# Fitting a nanobody to an Mrr-like domain

The surface this nanobody covers is mostly helical, with nonpolar side chains set among charged ones and loops at its edges. It belongs to a restriction system protein from Chloroflexota that contains an Mrr-like N-terminal domain.

Target sequence: MVSSDFNREDIEIAVLRAVIELGEKADIKEIYQRISSHLPKLSQQEVDKVVRWGKESLVQKDELRFNPLGSYDITDSGKLRVKQSSQT

Starting nanobody: EVQLVESGGGLVQTGDSLRLSCAASGSILVIFWMAWFRQAPGKQRELVARVDFLGLTEYADFAKVRFTISRDTAKQTVYLQMSSLRPEDTAVYYCAVKGVRRIYWGQGTQVTVSS

Backbone model:
């Protein structure tokens, strides 16, 4: 079991980074496909768990915001966290 | 545990080319950048080249013309194509990968360029 061993911060950062790579806004299918392509050894269920848990956690933290048109938009706080994590 | 495994080093002659490879031995959920450093005898470890998760590259001045960094994100692998090698390029080459909480380092691969 690979994805059940990932810690919470890694999951959150993975989703934030995927949204940045996709132009700072992305629907859930785009996020899923990006993460799946980067981690081809994870099962579909594992990727789904990462994406769904990650986006829910990030919305609660105001690092992503759900757009009524069906996208998740990264916030300034989400971008800052990725920048800080990449530099430390 | 994730380990970085370098390969491709060796003894070559001035003017030769080498391609170094470095692959992670496990899944790293997030990679912010992958890089090559080198350390010649009696010198400090120095950056050779780095590629970040957006694909942006950075090269040391000595590497800008002769070396090319590239990556395969699906394989968690970084490459260094070295051309027109010189004796001054003789060093141990290390790969490095920045994850969320740490930088992973390989154990290094020796490159020796004879005249």
């Amino acid at each position: 079991m690979v994805s059940s061993d990932f810690n919470r911060e890694d999951i959150e950062i993975a989703v934030l980074r995927a949204v940045i790579e996709l132009g700072e806004k992305a629907d859930i299918k785009e996020i899923y496909q990006r993460i799946s392509s980067h981690l081809p050894k994870l099962s579909q269920q594992e990727v789904d768990k990462v994406v769904r848990w990650g986006k829910e956690s990030l919305v609660q933290k105001d690092e992503l915001r759900f757009n009524p048109l069906g996208s998740y938009d990264i916030t300034d706080s989400g971008k800052l966290r990725v920048k800080q994590s990449s530099q430390t | 545990e994730v380990q970085l495994v370098e390969s491709g080093g060796g003894l070559v002659q001035t003017g030769d080319s080498l391609r170094l490879s470095c692959a992670a031995s496990g899944s790293i959920l997030v990679i912010f950048w992958m890089a090559w450093f080198r350390q010649a005898p009696g010198k400090q470890r120095e950056l050779v080249a780095r590629v970040d998760f957006l694909g942006l590259t950075e090269y040391a001045d000595f590497a800008k013309v002769r070396f090319t960094i590239s990556r395969d994100t699906a394989k968690q692998t970084v490459y260094l194509q070295m051309s027109s090698l010189r004796p001054e390029d003789t060093a141990v080459y290390y790969c490095a990968v920045k994850g969320v909480r740490r930088i992973y380092w390989g154990q290094g691969t020796q490159v020796t360029v004879s005249s």

Residues are numbered sequentially along each chain, not by an antibody scheme. All structures and binding effects here are computed rather than measured.

## 1. Val30 to Asp

Problem: Does the nanobody hold the target more tightly with Val30 to Asp in CDR1?

Solution: Seemingly not; its predicted grip loosens greatly. Valine rests on the target's helical Ile13 and Ala14, whereas this variant finds no reliable pose. Burying a charge there is probably costly.

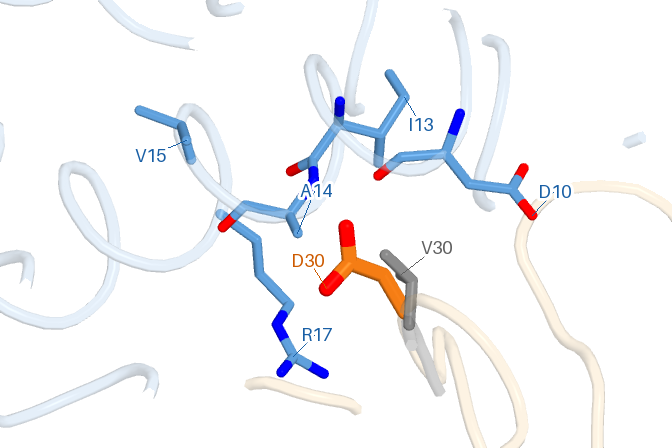
Val30 to Asp on the earlier pose, with the old side chain gray, the new one orange and target residues, including Ile13 and Ala14, blue. Dashes in these pictures mark polar contacts in a single prediction; the text goes by what most predictions agree on, which may be fewer bonds.

## 2. Ile31 to Arg

Problem: What does Ile31 to Arg, in CDR1, do to affinity?

Solution: It sharply lowers predicted affinity. The backbone of Ile31 hydrogen-bonds to the target's Arg17, but the variant cannot be placed with confidence. The two arginines may repel each other.

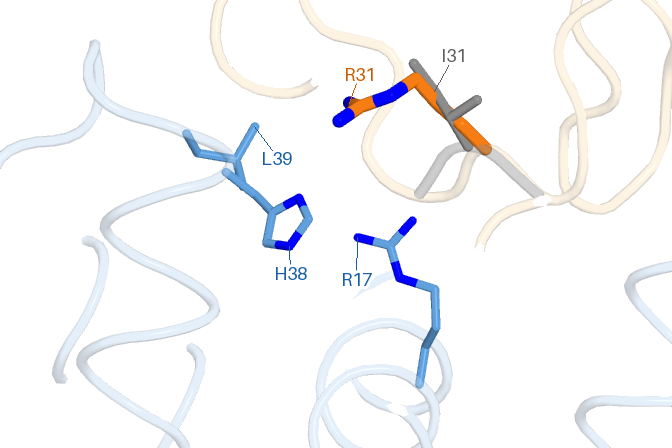
Ile31 to Arg on the earlier pose, near target Arg17, His38 and Leu39.

## 3. Val30 to His

Problem: How does Val30 to His compare with the running best?

Solution: It probably falls far short. No dependable binding mode emerges, suggesting that a polar ring fits poorly where valine meets the target's Ile13 and Ala14.

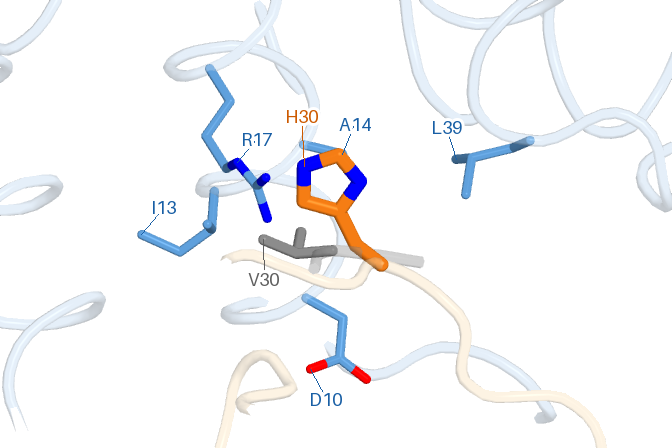
Val30 to His beside target Ile13, Ala14 and Arg17.

## 4. Leu29 to Glu

Problem: Does Leu29 to Glu, in CDR1, help or harm binding?

Solution: It harms predicted binding badly. Leucine nestles among the target's Phe6, Asp10, Ile11, Ala14 and Leu39, and with glutamate the pose becomes uncertain. A mostly greasy patch whose one charge is negative is likely a poor home for a carboxylate.

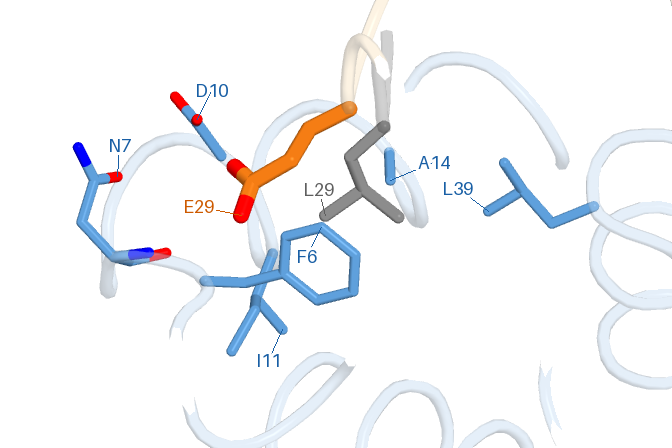
Leu29 to Glu on the earlier pose, among target Phe6, Asp10, Ile11 and Leu39.

## 5. Ile31 to Leu

Problem: If Ile31 to Leu is the only difference from the running best, does binding remain the same?

Solution: Yes, it is predicted to stay about the same, so isoleucine remains. The hydrogen bond to the target's Arg17 survives, plausibly because it uses the backbone. Elsewhere, binder Val100 gains a backbone hydrogen bond to target Ser85, while binder Phe32 loses touch with target Val82.

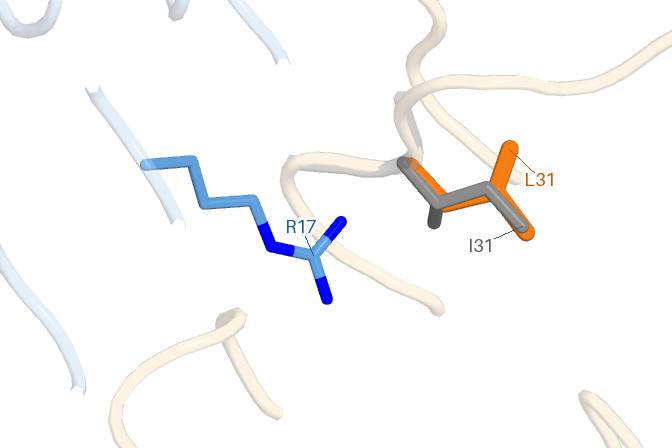
Ile31 to Leu beside target Arg17.

## 6. Leu29 to Val

Problem: Does the Leu29 to Val variant hold on more tightly?

Solution: Seemingly not; its modelled grip loosens. Valine keeps the target's Phe6 and Asp10 but misses Ile11, Ala14 and Leu39, so this position appears to need reach as well as nonpolar character.

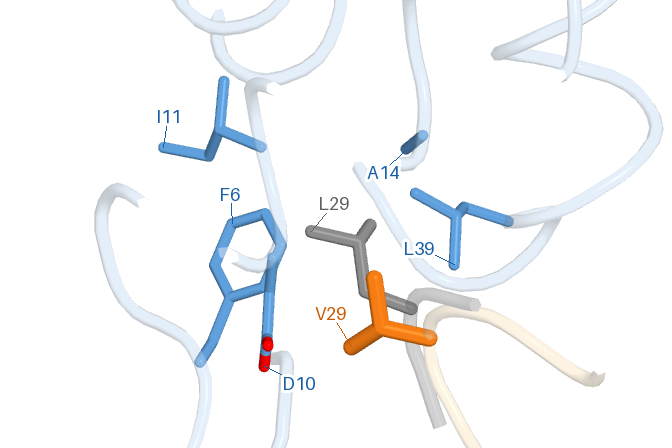
Leu29 to Val with target Phe6, Asp10, Ile11, Ala14 and Leu39.

## 7. Val30 to Lys

Problem: What happens to affinity with Val30 to Lys?

Solution: Computed affinity drops steeply, and no convincing pose remains. Despite acidic target residues nearby, a long, charged side chain seems unable to replace valine against the target's Ile13 and Ala14.

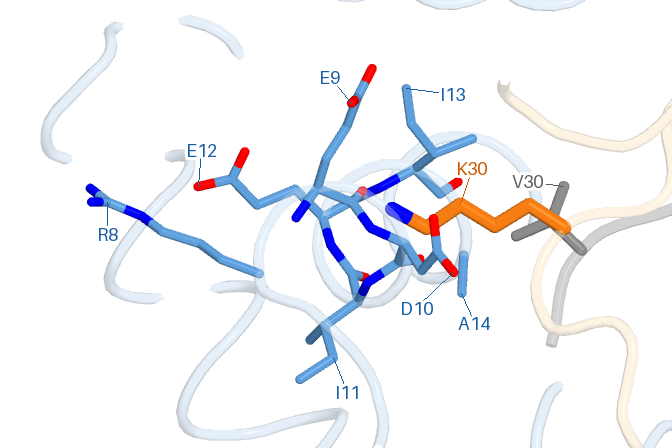
Val30 to Lys on the earlier pose, along target Arg8 through Ala14.

## 8. Leu54 to Met

Problem: How does Leu54 to Met, in CDR2, fare against the running best?

Solution: It probably matches it, and the starting design stays. Leucine leans on the target's Glu21, while methionine makes no lasting contact, suggesting that this interaction contributes little.

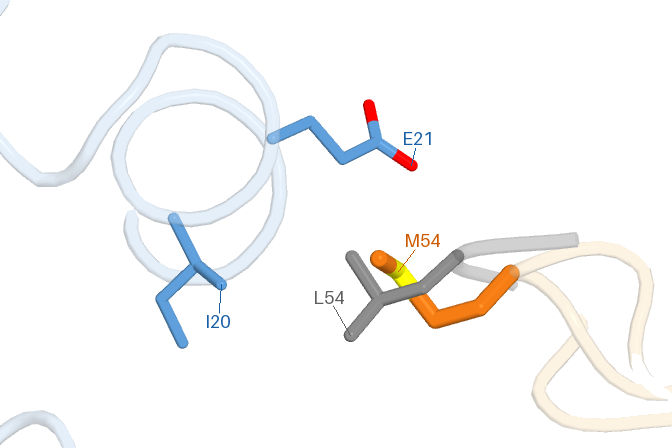
Leu54 to Met near target Ile20 and Glu21.

## 9. Ser27 to Thr

Problem: Is Ser27 to Thr, in CDR1, helpful or harmful?

Solution: It helps predicted binding, and this variant becomes the running best. Serine only grazes the target's loop residues Phe6, Leu39 and Lys41, and threonine likewise brushes Leu39, Lys41 and Leu42. In the binder's framework, Ala74 now meets target Pro40 as Thr73 leaves target His38. These contacts do not clearly explain the gain.

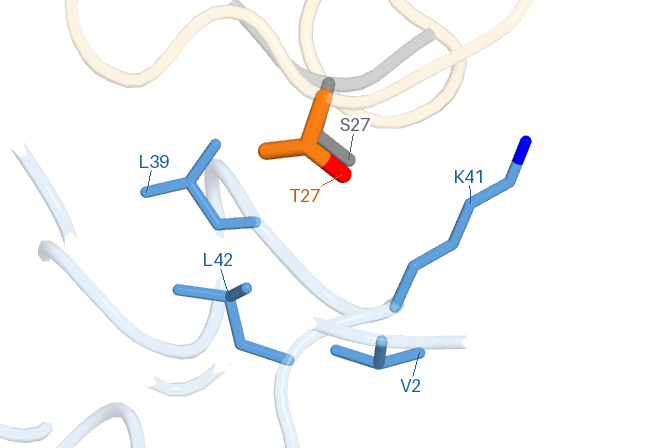
Ser27 to Thr near target Leu39, Lys41 and Leu42.

## 10. Val30 to Leu

Problem: With Thr27 carried forward, does adding Val30 to Leu leave binding the same?

Solution: No, binding is expected to fall greatly. In the running best, valine touches the target's Ile13, Ala14 and Arg17; with leucine there is no trustworthy pose. Both are nonpolar, so size or shape is the likely obstacle.

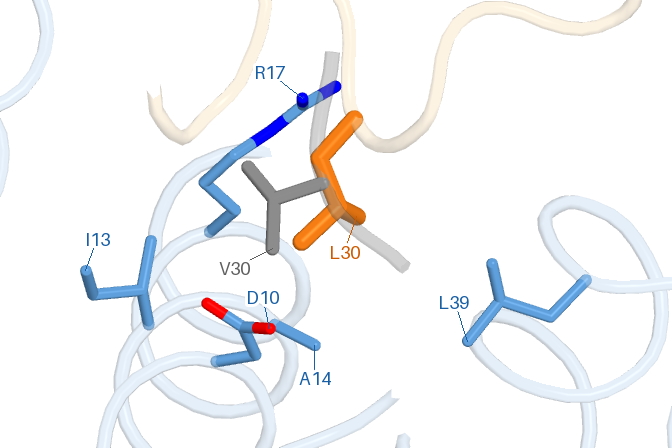
Val30 to Leu facing target Ile13, Ala14 and Arg17.

## 11. Val30 to Pro

Problem: Does Val30 to Pro tighten the binder's hold?

Solution: Seemingly not; the predicted hold weakens. Proline retains the target's Ile13, Ala14 and Arg17, and binder Arg101 even gains a hydrogen bond to target Asn7, so contacts do not explain the loss. The compact ring may fit the space while straining the loop.

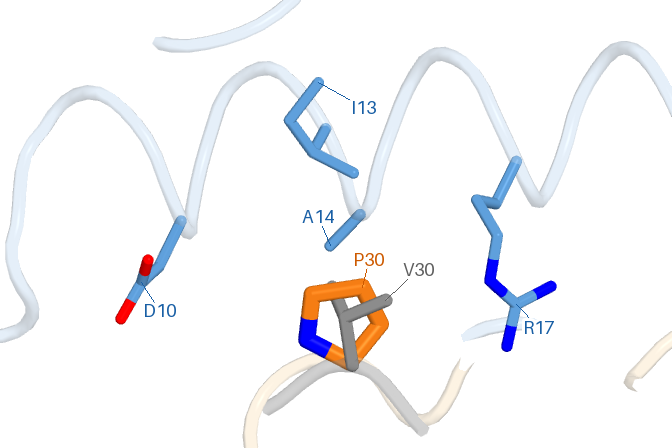
Val30 to Pro facing target Ile13, Ala14 and Arg17.

## 12. Phe32 to Leu

Problem: What does Phe32 to Leu, in CDR1, do to affinity?

Solution: It raises predicted affinity greatly and joins Thr27 in the running best. Leucine gives up the target's Ile13 but keeps Ser85 and Ser86. Binder Trp33 now lies against target Ser86 and hydrogen-bonds to its backbone, and binder Phe53 reaches target Val82. The smaller side chain may let its neighbours settle closer.

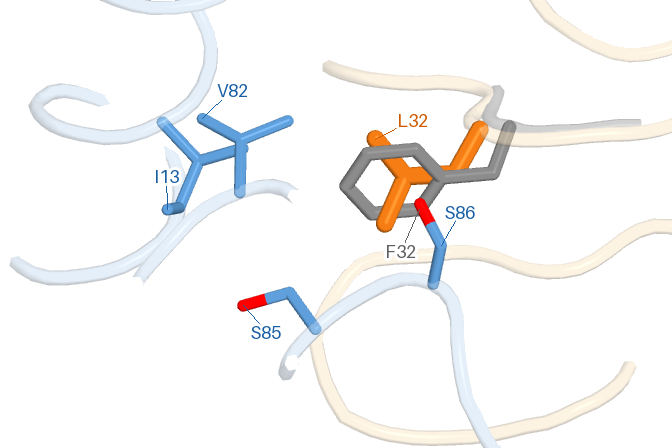
Phe32 to Leu with target Ile13, Val82, Ser85 and Ser86.

## 13. Phe53 to Tyr

Problem: How does Phe53 to Tyr, in CDR2, compare with the running best?

Solution: It probably performs about equally, so phenylalanine stays. Both rings lie against the target's Arg17, Ile20, Glu21 and Val82, and the hydroxyl seems to add little.

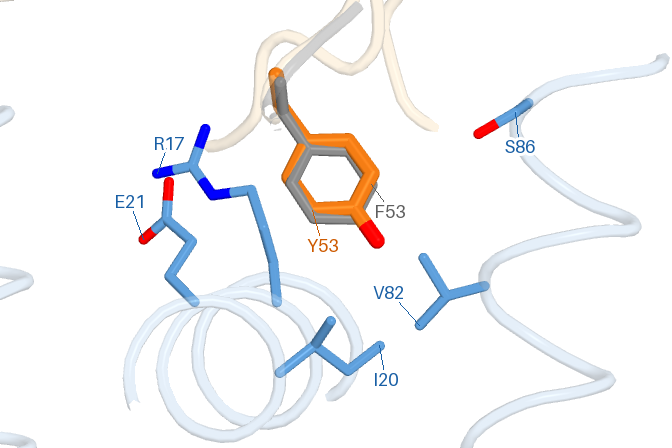
Phe53 to Tyr with target Arg17, Ile20, Glu21 and Val82.

## 14. Lys98 to Gln

Problem: Does Lys98 to Gln, in CDR3, help or harm binding?

Solution: It does severe harm to modelled binding. Lysine hydrogen-bonds to the backbone of the target's Ser85 and rests against its terminal Thr88, whereas the variant has no reliable placement. Glutamine can also donate hydrogen bonds, so lysine's length or charge may be what matters.

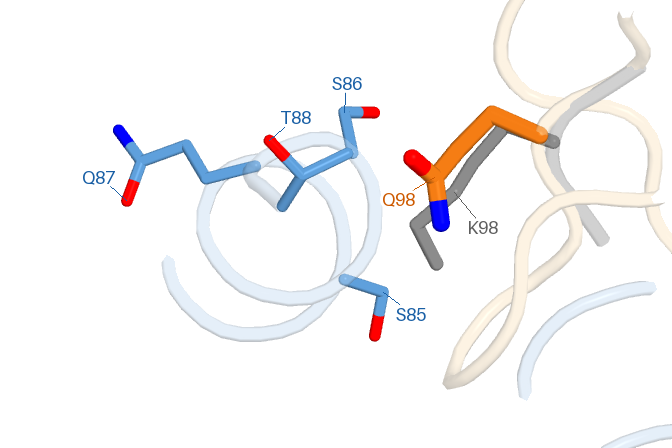
Lys98 to Gln on the earlier pose, beside target Ser85 through Thr88.

## 15. Arg101 to Tyr

Problem: If Arg101 to Tyr, in CDR3, is the only change to the running best, does binding hold steady?

Solution: No, it is predicted to decrease. Arginine contacts the target's Asn7 and forms a salt bridge with Asp10, while tyrosine only skims both. Losing the charge pair is the likely cost.

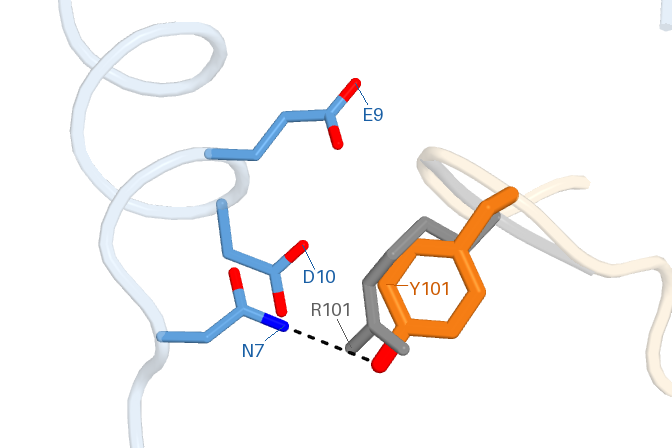
Arg101 to Tyr near target Asn7, Glu9 and Asp10.

## 16. Leu32 to Tyr

Problem: Does the Leu32 to Tyr variant grip more firmly?

Solution: Seemingly not; its computed grip is far weaker. Tyrosine keeps the target's Ser85 and Ser86 and adds a hydrogen bond to Ser85. However, binder Trp33 loses both interactions with target Ser86, and binder Phe53 loses target Ile20. Like phenylalanine here, the bulky ring may hold Trp33 away.

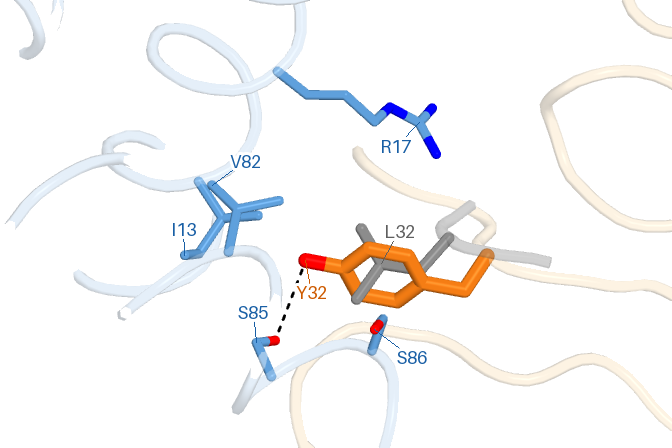
Leu32 to Tyr with target Ile13, Ser85 and Ser86.

## 17. Phe53 to Asn

Problem: How does Phe53 to Asn affect affinity?

Solution: It lowers expected affinity greatly. Where the ring covers the target's Arg17, Ile20, Glu21 and Val82, asparagine scarcely reaches Arg17. Binder Ile31 also loses its hydrogen bond to that arginine, and binder Leu29 slips off target Ala14 and Leu39. A new backbone hydrogen bond from binder Lys75 to target Lys41 apparently cannot compensate. The ring may help seat CDR1 too.

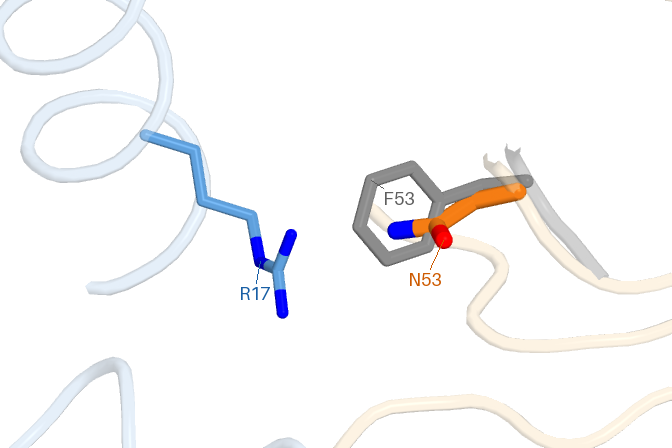
Phe53 to Asn near target Arg17, with the old binder laid onto the new pose.

## What the target wants

The overall best design carries Ser27 to Thr and Phe32 to Leu. It has a confidently modelled interface and is predicted to bind far better than the start.

Final nanobody: EVQLVESGGGLVQTGDSLRLSCAASGTILVILWMAWFRQAPGKQRELVARVDFLGLTEYADFAKVRFTISRDTAKQTVYLQMSSLRPEDTAVYYCAVKGVRRIYWGQGTQVTVSS

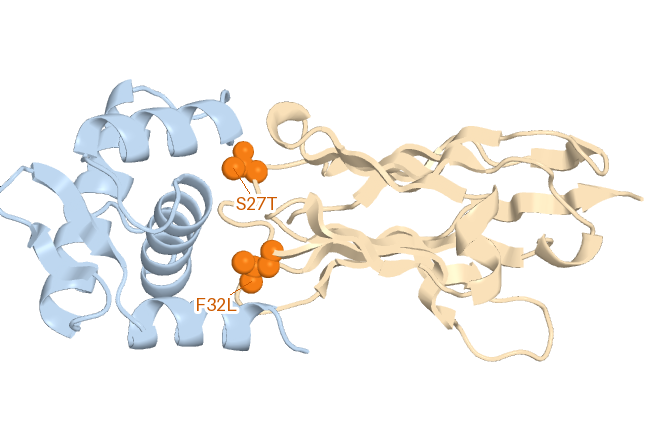
The final complex, with the target pale blue, the binder pale orange and the Thr27 and Leu32 side chains as orange spheres.

The predictions favor a nonpolar CDR1 of carefully matched sizes: leucine at 29 to span the patch around target Ile11 and Leu39, compact valine at 30 against the helix, isoleucine or leucine at 31, and leucine at 32, where it seems to let Trp33 reach target Ser86. They also prefer threonine to serine at 27, for unclear reasons.

Beyond CDR1, they favor an aromatic ring at binder position 53, lysine at 98 beside the target's C-terminal end, and arginine at 101 opposite target Asp10. Position 54 accepts leucine or methionine. They argue against charges at 29 to 31, a shorter side chain at 29, extra bulk or proline at 30, aromatic rings at 32, a small polar residue at 53, and giving up the basic side chains at 98 and 101.